An isoleucine projected from a helix of the target, a nucleotidyltransferase domain-containing protein, offering an exposed hydrophobic side chain in a site that also held a strand and several acidic residues. A nanobody directed at this site was varied one mutation at a time, and each mutant was compared with the best design so far, the parent sequence. All structures and outcomes were computational predictions, untested by experiment.

Target sequence: MTNIDTIKTTLTPIFEKYGVKKAVLFGSFAKNTMTEKSDIDLLVDSGLKGLKFIGFTEDIQNAVSRHVDVLDVTHIEKDSGIEKEISRHGKVIFNRTDN

Starting nanobody, numbered sequentially along its chain: EVQLVESGGGLVQPGGSLRLSCAASGFTFSNYNMYWVRQAPGKGLEWVATITGRRRFKYYVDSVKGRFTISRDNAKKSLYLQMNSLRAEDTAVYYCARGGGGGGGGTEDLYDEAYRGQGTLVTVSS

Predicted complex (target, then binder):
């Protein structure tokens, strides 16, 4: 079973390659309700736009054996259901602001 | 062999609507993120919209938000772009593109003709 630690270890080099500032799991993996068929749901503060963001998301998808939904902080509407879920249940797996 | 065939382009007046379609074959459609990209005359390729493989999330370039809607039908292996309130600046060749070459970074992966269709022209003019 894929777990958060495996996701973190697998994806950290990609976050570093692209200069991602922060990455947060949400959805079933963050709530610990995932199954063998669950998608990985990821919110990033990437600073990437356009085709560079798309290329980043494709590297993420190729690095793991299951489907990954990748959103940037700029794709989430304020006060949306997704924002509230991430605020309540999100699990930070990468943060570049640490010294 | 991966094939993507766009259709639905045409000449339309400002404020009008068009619906683009993309027929996919040669791969398991539902496993891949799908994209619309466009190229205006004399300009580089611009990403327009993304839809994830299970139709869970959709996101758009700022200039088309509220006007364009991306969708997919995984059973029909089809991708769509509903374009409303069209403007002259939307004039471009529109391409449907599949993710997945394992490249990463920038335009080169989406320029791989194996994972992009031939395009359909949209002209928005009075």
């Amino acid at each position: 079973m894929t777990n958060i630690d495996t996701i973190k270890t697998t994806l950290t080099p990609i976050f570093e390659k692209y200069g991602v500032k922060k990455a947060v799991l949400f959805g079933s993996f963050a709530k610990n309700t995932m199954t063998e068929k669950s998608d990985i749901d990821l919110l990033v503060d990437s600073g990437l736009k356009g085709l560079k963001f798309i290329g980043f998301t494709e590297d993420i998808q190729n690095a793991v054996s299951r489907h990954v939904d990748v959103l940037d902080v700029t794709h989430i509407e304020k006060d949306s259901g997704i924002e509230k879920e991430i605020s309540r249940h999100g699990k930070v797996i990468f943060n570049r602001t640490d010294n | 062999e991966v094939q993507l065939v766009e259709s639905g382009g045409g000449l339309v007046q400002p404020g009008g609507s068009l619906r683009l379609s993309c027929a996919a074959s040669g791969f398991t459609f539902s496993n891949y993120n799908m994209y619309w990209v466009r190229q205006a005359p004399g300009k580089g390729l611009e990403w327009v919209a993304t839809i994830t493989g299970r139709r869970r999330f959709k996101y758009y370039v700022d200039s088309v938000k509220g006007r364009f809607t991306i969708s997919r039908d995984n059973a029909k292996k089809s991708l769509y772009l509903q374009m409303n309130s069209l403007r002259a600046e939307d004039t471009a060749v529109y391409y449907c593109a599949r993710g997945g070459g394992g490249g990463g970074g920038g335009t080169e992966d989406l320029y791989d003709e194996a994972y992009r269709g031939q395009g359909t022209l949209v002209t928005v003019s009075s």

Phe57→Arg replaced a CDR2 ring that lay against target Phe26, Asp69, Leu71 and Ile82. The mutant was predicted to bind worse. It could not be placed reliably on the target, perhaps because a charged side chain suited this largely hydrophobic patch poorly.

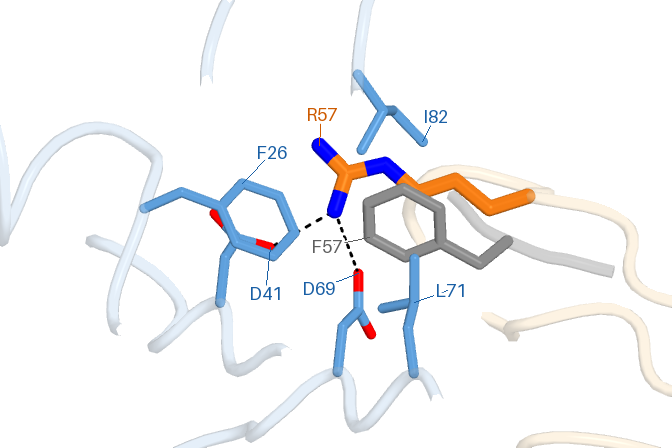
Phe57→Arg, with the old side chain gray, the new one orange, and target Phe26, Asp41, Asp69, Leu71 and Ile82 blue. These views use one predicted model apiece and draw its polar contacts as dashes; some don't hold up in repeat predictions, and the text doesn't count them.

Gly106→Gln added a side chain where CDR3 grazed target Gly55. Predicted binding was essentially unchanged, and the parent sequence was retained. The glutamine found no lasting partner.

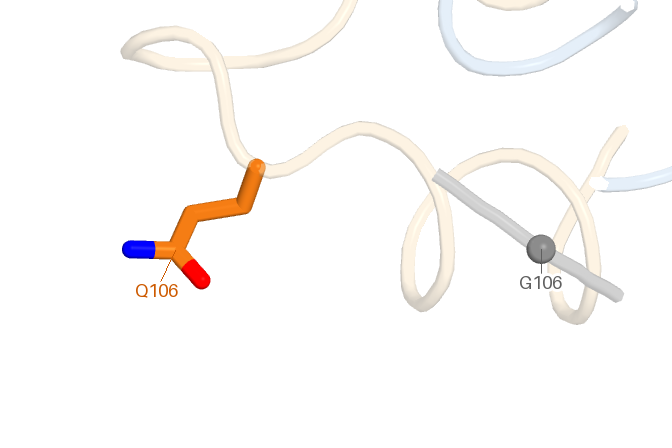
Gly106→Gln, with the old binder superimposed on the new pose.

Gly103→Tyr altered another CDR3 glycine, this one in marginal contact with target Asn62. The mutant was predicted to bind about as well and was not kept. Its ring made no consistent contact with the target.

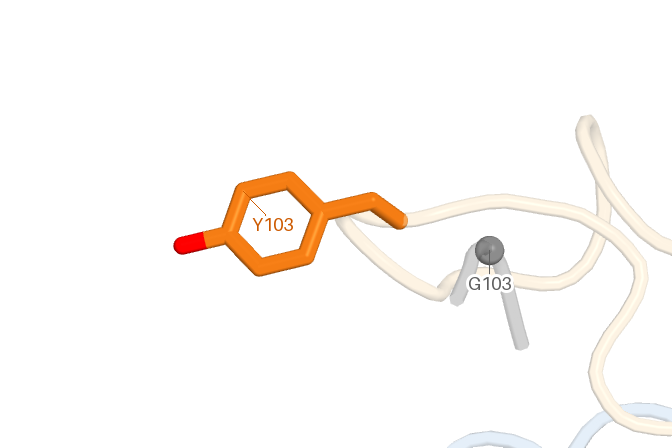
Gly103→Tyr, with the old binder overlaid on the new pose.

Asp109→Phe changed a CDR3 residue that had no stable contact with the target. The mutation was predicted to strengthen binding and entered the parent sequence. The ring settled against target Ile54 and Glu58, while binder Leu110 lost contact with Ile54. An aromatic face probably covered this part of the helix better, and removing a negative charge near Glu58 may also have helped.

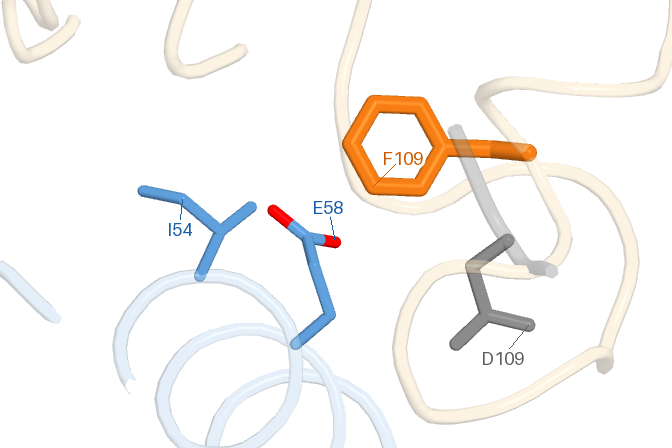
Asp109→Phe beside target Ile54 and Glu58, with the binders superimposed.

In CDR1, Tyr35→Lys replaced a residue that touched target Ile54 and Glu58 and hydrogen-bonded to the latter. This mutant was predicted to bind better and became the parent sequence. Lysine kept both contacts and formed a salt bridge with Glu58, the likely source of the gain. Nearby contacts also shifted: binder Thr50 reached target Ile54, and the backbone of binder Arg54 bonded to target Asp69.

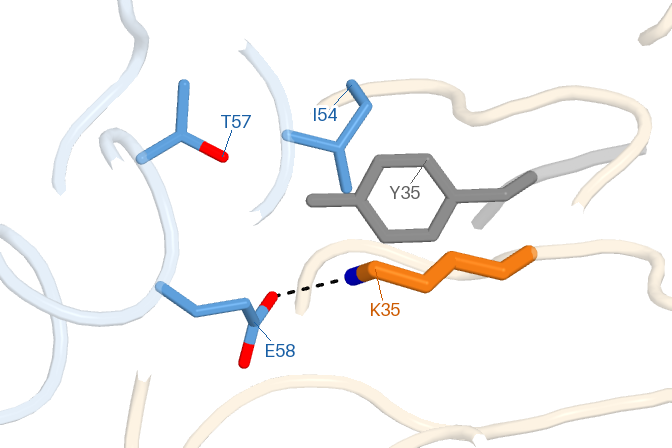
Tyr35→Lys beside target Ile54, Thr57 and Glu58.

Gly53→Ser modified a CDR2 residue whose backbone hydrogen-bonded to target His67. It was predicted to weaken binding greatly. Serine only brushed target His67 and Asp69, binder Arg54 lost its backbone bond to Asp69, and binder Arg55 lost target Phe26 and a salt bridge to Glu85. The loop may have needed glycine's small size or flexibility to seat itself.

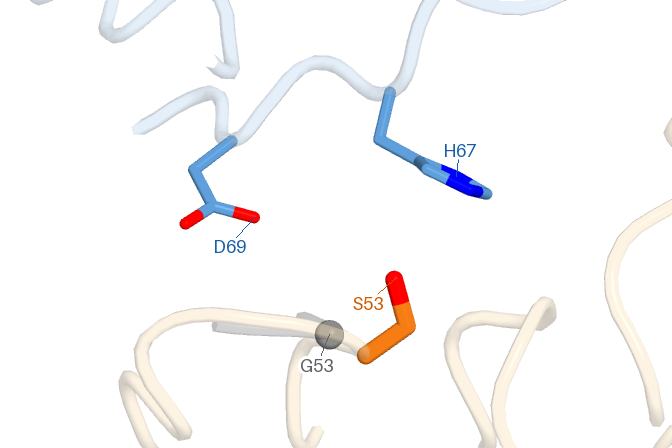
Gly53→Ser beside target His67 and Asp69.

Arg54→Thr removed an arginine that rested on target His67, formed a salt bridge with Asp39 and bonded through its backbone to Asp69. The mutant was predicted to bind far worse. Threonine hydrogen-bonded to target Asp69, and binder Arg56 gained salt bridges to target Asp41 and Asp69, but these apparently could not replace the long, charged reach to Asp39.

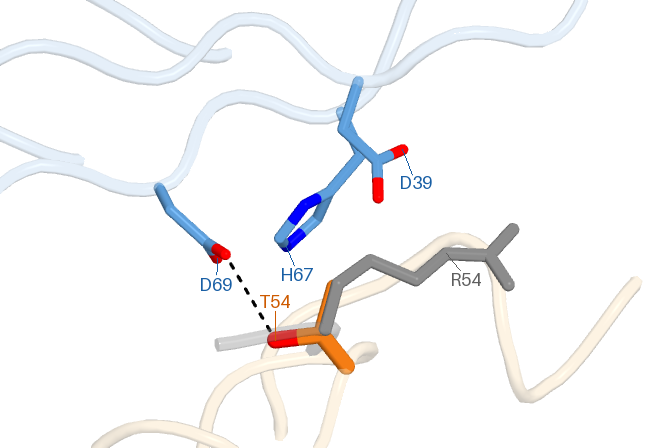
Arg54→Thr beside target Asp39, His67 and Asp69.

Asn31→Asp placed a charge on a CDR1 residue with a backbone hydrogen bond to target His67. The mutation was predicted to weaken binding. That bond survived, although binder Leu110 lost target Leu51. The local contacts offered no explanation, but an acidic site may have disfavored added negative charge.

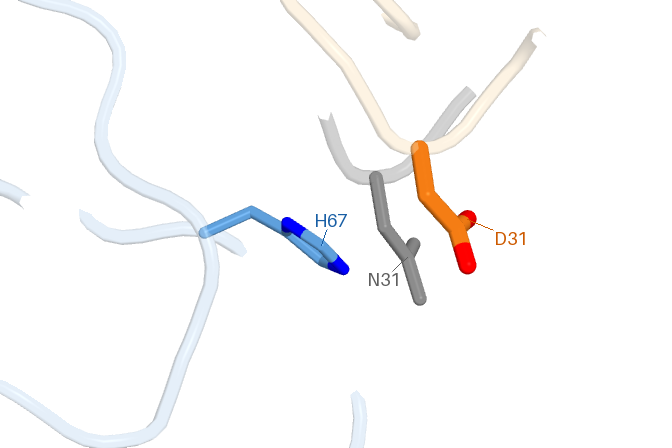
Asn31→Asp beside target His67.

Phe57→Glu exchanged the ring, which now contacted target Phe26, Asp69, Val70 and Leu71, for an acid. The mutant was predicted to bind much worse. No dependable binding geometry emerged, plausibly because the mutation both removed hydrophobic packing and set a carboxylate near target Asp69.

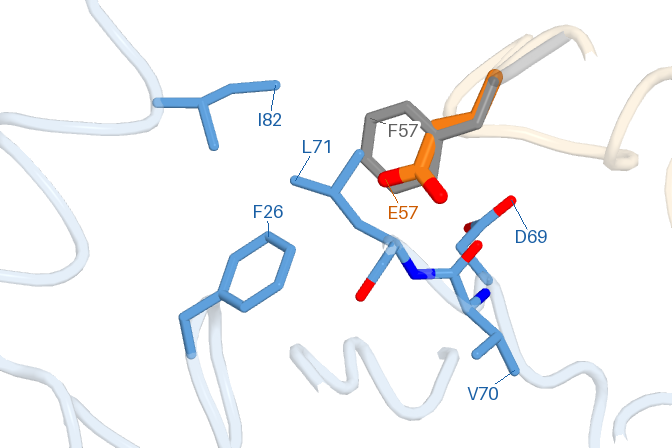
Phe57→Glu overlaid on the earlier pose, near target Phe26, Asp69, Val70, Leu71 and Ile82.

Gly104→Ile enlarged a CDR3 residue that skimmed target Asn62. It was predicted to weaken binding. The backbones of binder Ile104 and Gly101 both bonded to Asn62, but CDR2 lost contacts with target Asp69 and Asp72. Gains in one loop seemed to come at the expense of another.

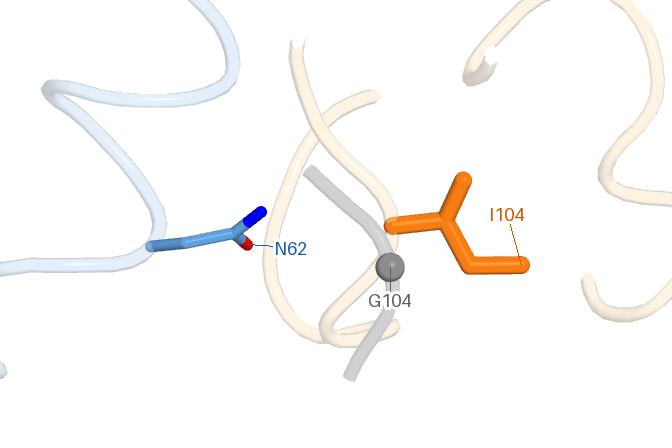
Gly104→Ile beside target Asn62.

Arg56→Gly removed a CDR2 side chain at a position only lightly touching target Asp69. The mutant was predicted to bind better and became the parent sequence. Glycine made the same faint contact, so the contacts did not account for the gain; the loop may have turned more easily.

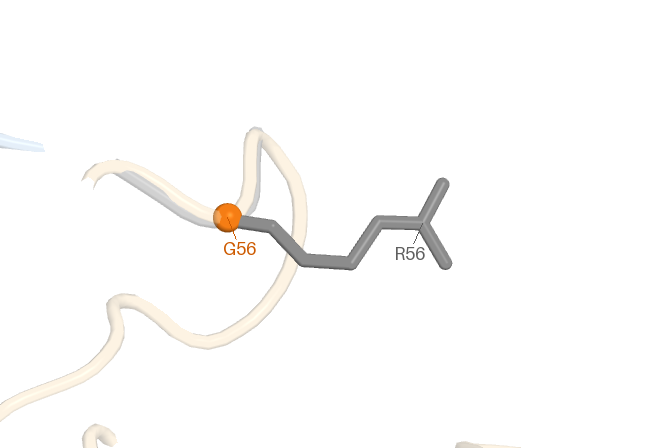
The Arg56→Gly position in the binder.

Phe57→Asp put a short acid in place of the ring lying on target Phe26, Asp69, Val70 and Leu71. This was predicted to weaken binding severely. As with glutamate, the binder's placement became uncertain, again suggesting that the patch tolerated charge poorly.

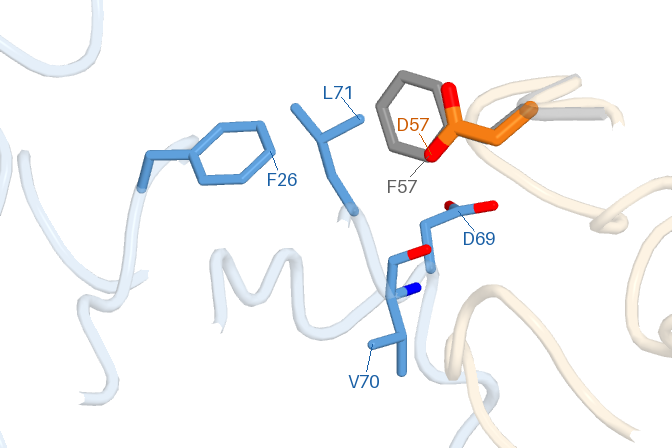
Phe57→Asp overlaid on the earlier pose, near target Phe26, Asp69, Val70 and Leu71.

Gly106→Leu changed a glycine whose backbone, in the current parent sequence, hydrogen-bonded to target Asp59. The mutant was predicted to bind far worse. Leucine lay against target Gly55 without that bond, while binder Lys35 and Thr107 lost packing against target Glu58 and Leu51, respectively. Since glutamine had been tolerated in an earlier background, the cause may have been leucine's branched, nonpolar bulk or a changed loop position.

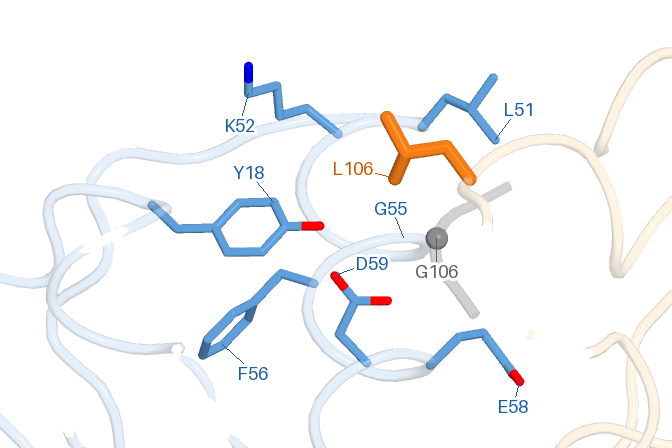
Gly106→Leu among target residues including Leu51, Gly55, Glu58 and Asp59.

Thr107→Ser took a methyl group from a CDR3 residue touching target Leu51. The mutation was predicted to weaken binding. Serine still reached Leu51, but binder Gly106 lost its bond to target Asp59, suggesting that threonine's branch helped to shape the loop.

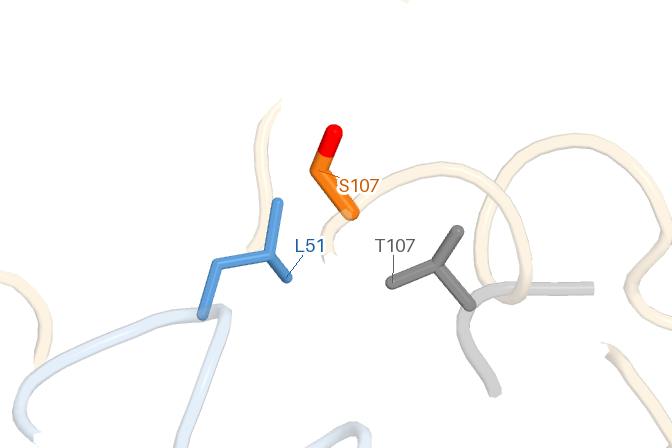
Thr107→Ser beside target Leu51, with the binders superimposed.

Arg54→Tyr substituted a ring for the arginine engaging target Asp39, His67 and Asp69. The mutant was predicted to bind worse. Tyrosine preserved packing on Asp39 and the backbone bond to Asp69, but lost the salt bridge and the His67 contact. This partial mimicry may explain why it cost less than threonine.

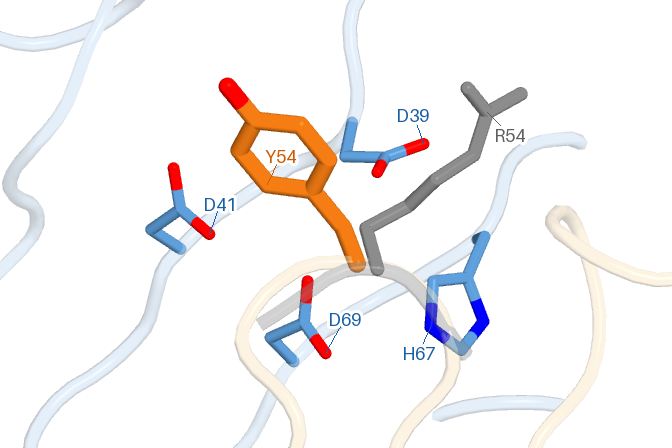
Arg54→Tyr beside target Asp39, Asp41, His67 and Asp69.

Gly102→Leu added bulk at a CDR3 position with no persistent target contact. It was predicted to weaken binding sharply. Leucine also found no partner, and binder Arg54 lost contact with target His67. So small a change hardly explained the result, which may have reflected the loop's conformational needs.

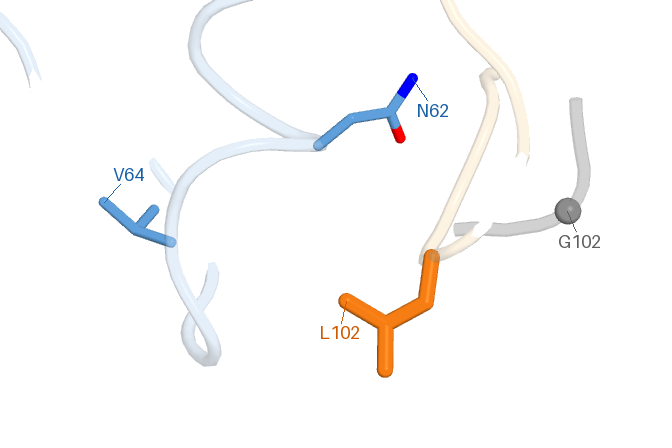
Gly102→Leu near target Asn62 and Val64, with the binders superimposed.

Phe57→Tyr added a hydroxyl to the ring contacting target Phe26, Asp69, Val70 and Leu71. The mutant was predicted to bind far worse. Tyrosine kept the other contacts but lost Phe26. Together with the charged replacements, this implied a close-fitting patch with little room for a polar group.

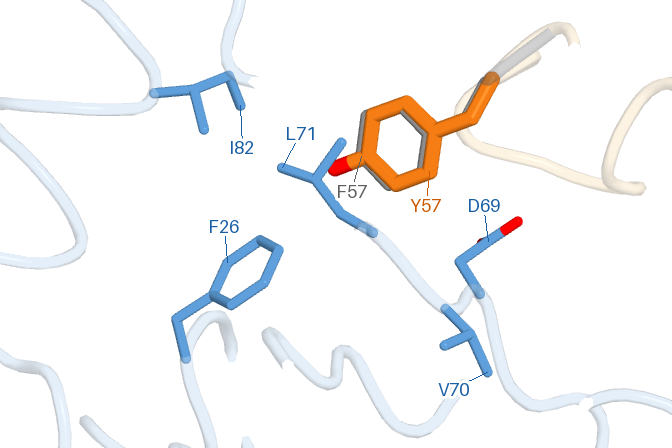
Phe57→Tyr beside target Phe26, Asp69, Val70, Leu71 and Ile82.

Tyr59→Leu replaced a CDR2 residue that nestled against target Phe53, Ile54 and His75 and hydrogen-bonded to the backbone of Val70 and Asp72. The mutation was predicted to weaken binding greatly. Leucine retained only His75, and binder Lys35, Thr50 and Thr52 also lost interactions. Both the ring and its hydroxyl probably mattered.

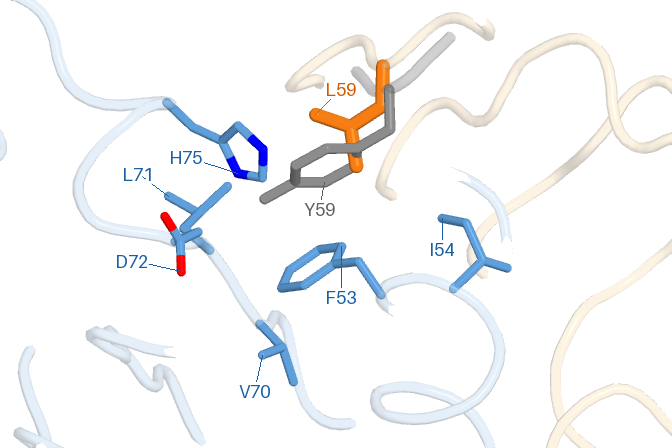
Tyr59→Leu beside target Phe53, Ile54, Val70, Leu71, Asp72 and His75.

Tyr59→Arg put a long cation in place of the same tyrosine, with its ring packing and its bonds to the target backbone. This mutant was predicted to bind much worse. It yielded no trustworthy pose; although arginine can donate hydrogen bonds, it presumably could not reproduce the rigid aromatic fit.

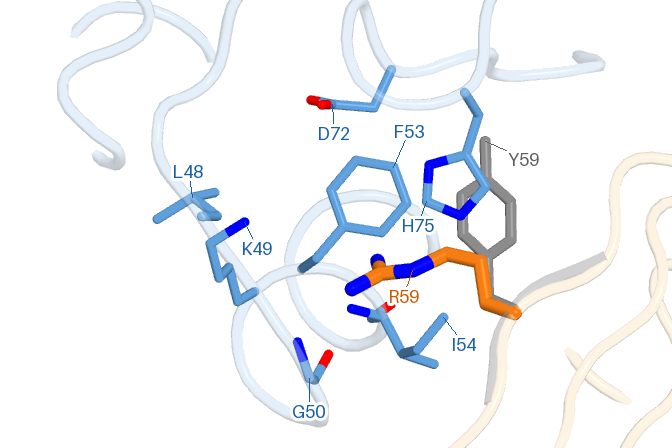
Tyr59→Arg overlaid on the earlier pose, near target residues including Phe53, Ile54, Asp72 and His75.

The best design overall was Tyr35→Lys/Arg56→Gly/Asp109→Phe. It was predicted to bind far better than the starting nanobody, and its interface was modelled with confidence.

Final sequence: EVQLVESGGGLVQPGGSLRLSCAASGFTFSNYNMKWVRQAPGKGLEWVATITGRRGFKYYVDSVKGRFTISRDNAKKSLYLQMNSLRAEDTAVYYCARGGGGGGGGTEFLYDEAYRGQGTLVTVSS

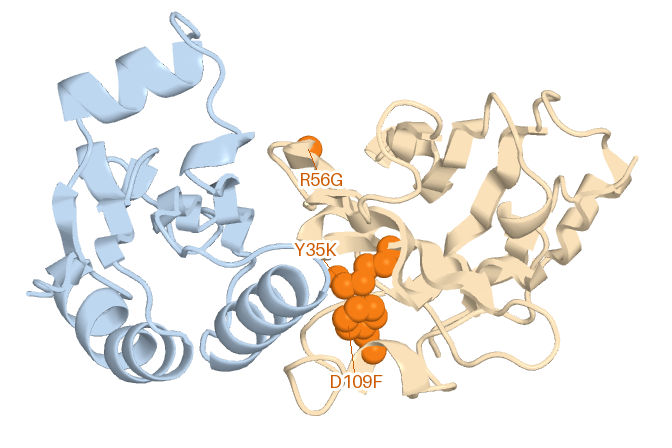
The final complex, with the target pale blue, the binder pale orange and the mutated side chains as orange spheres.

Along the target helix, the predictions favored hydrophobic cover for Leu51 and Ile54, supplied by binder Trp47, Thr107, Leu110 and an aromatic residue at 109, together with lysine at binder position 35 to pair with target Glu58. In CDR2, they favored phenylalanine at 57 against target Phe26 and Leu71, tyrosine at 59 to reach the target backbone, and arginine at 54 opposite target Asp39. Binder Arg55, which was never varied, paired with target Asp41 and Glu85.

Positive charge appeared useful where it had a definite acidic partner, whereas glycine was preferred to the loosely engaged arginine at binder position 56. The predictions argued against polar or charged groups at binder position 57, loss of the tyrosine at 59, an acid at 31 and serine at 53 or 107. They also disfavored branched hydrophobic residues in place of the CDR3 glycines at 102, 104 and 106, even where these made new contacts.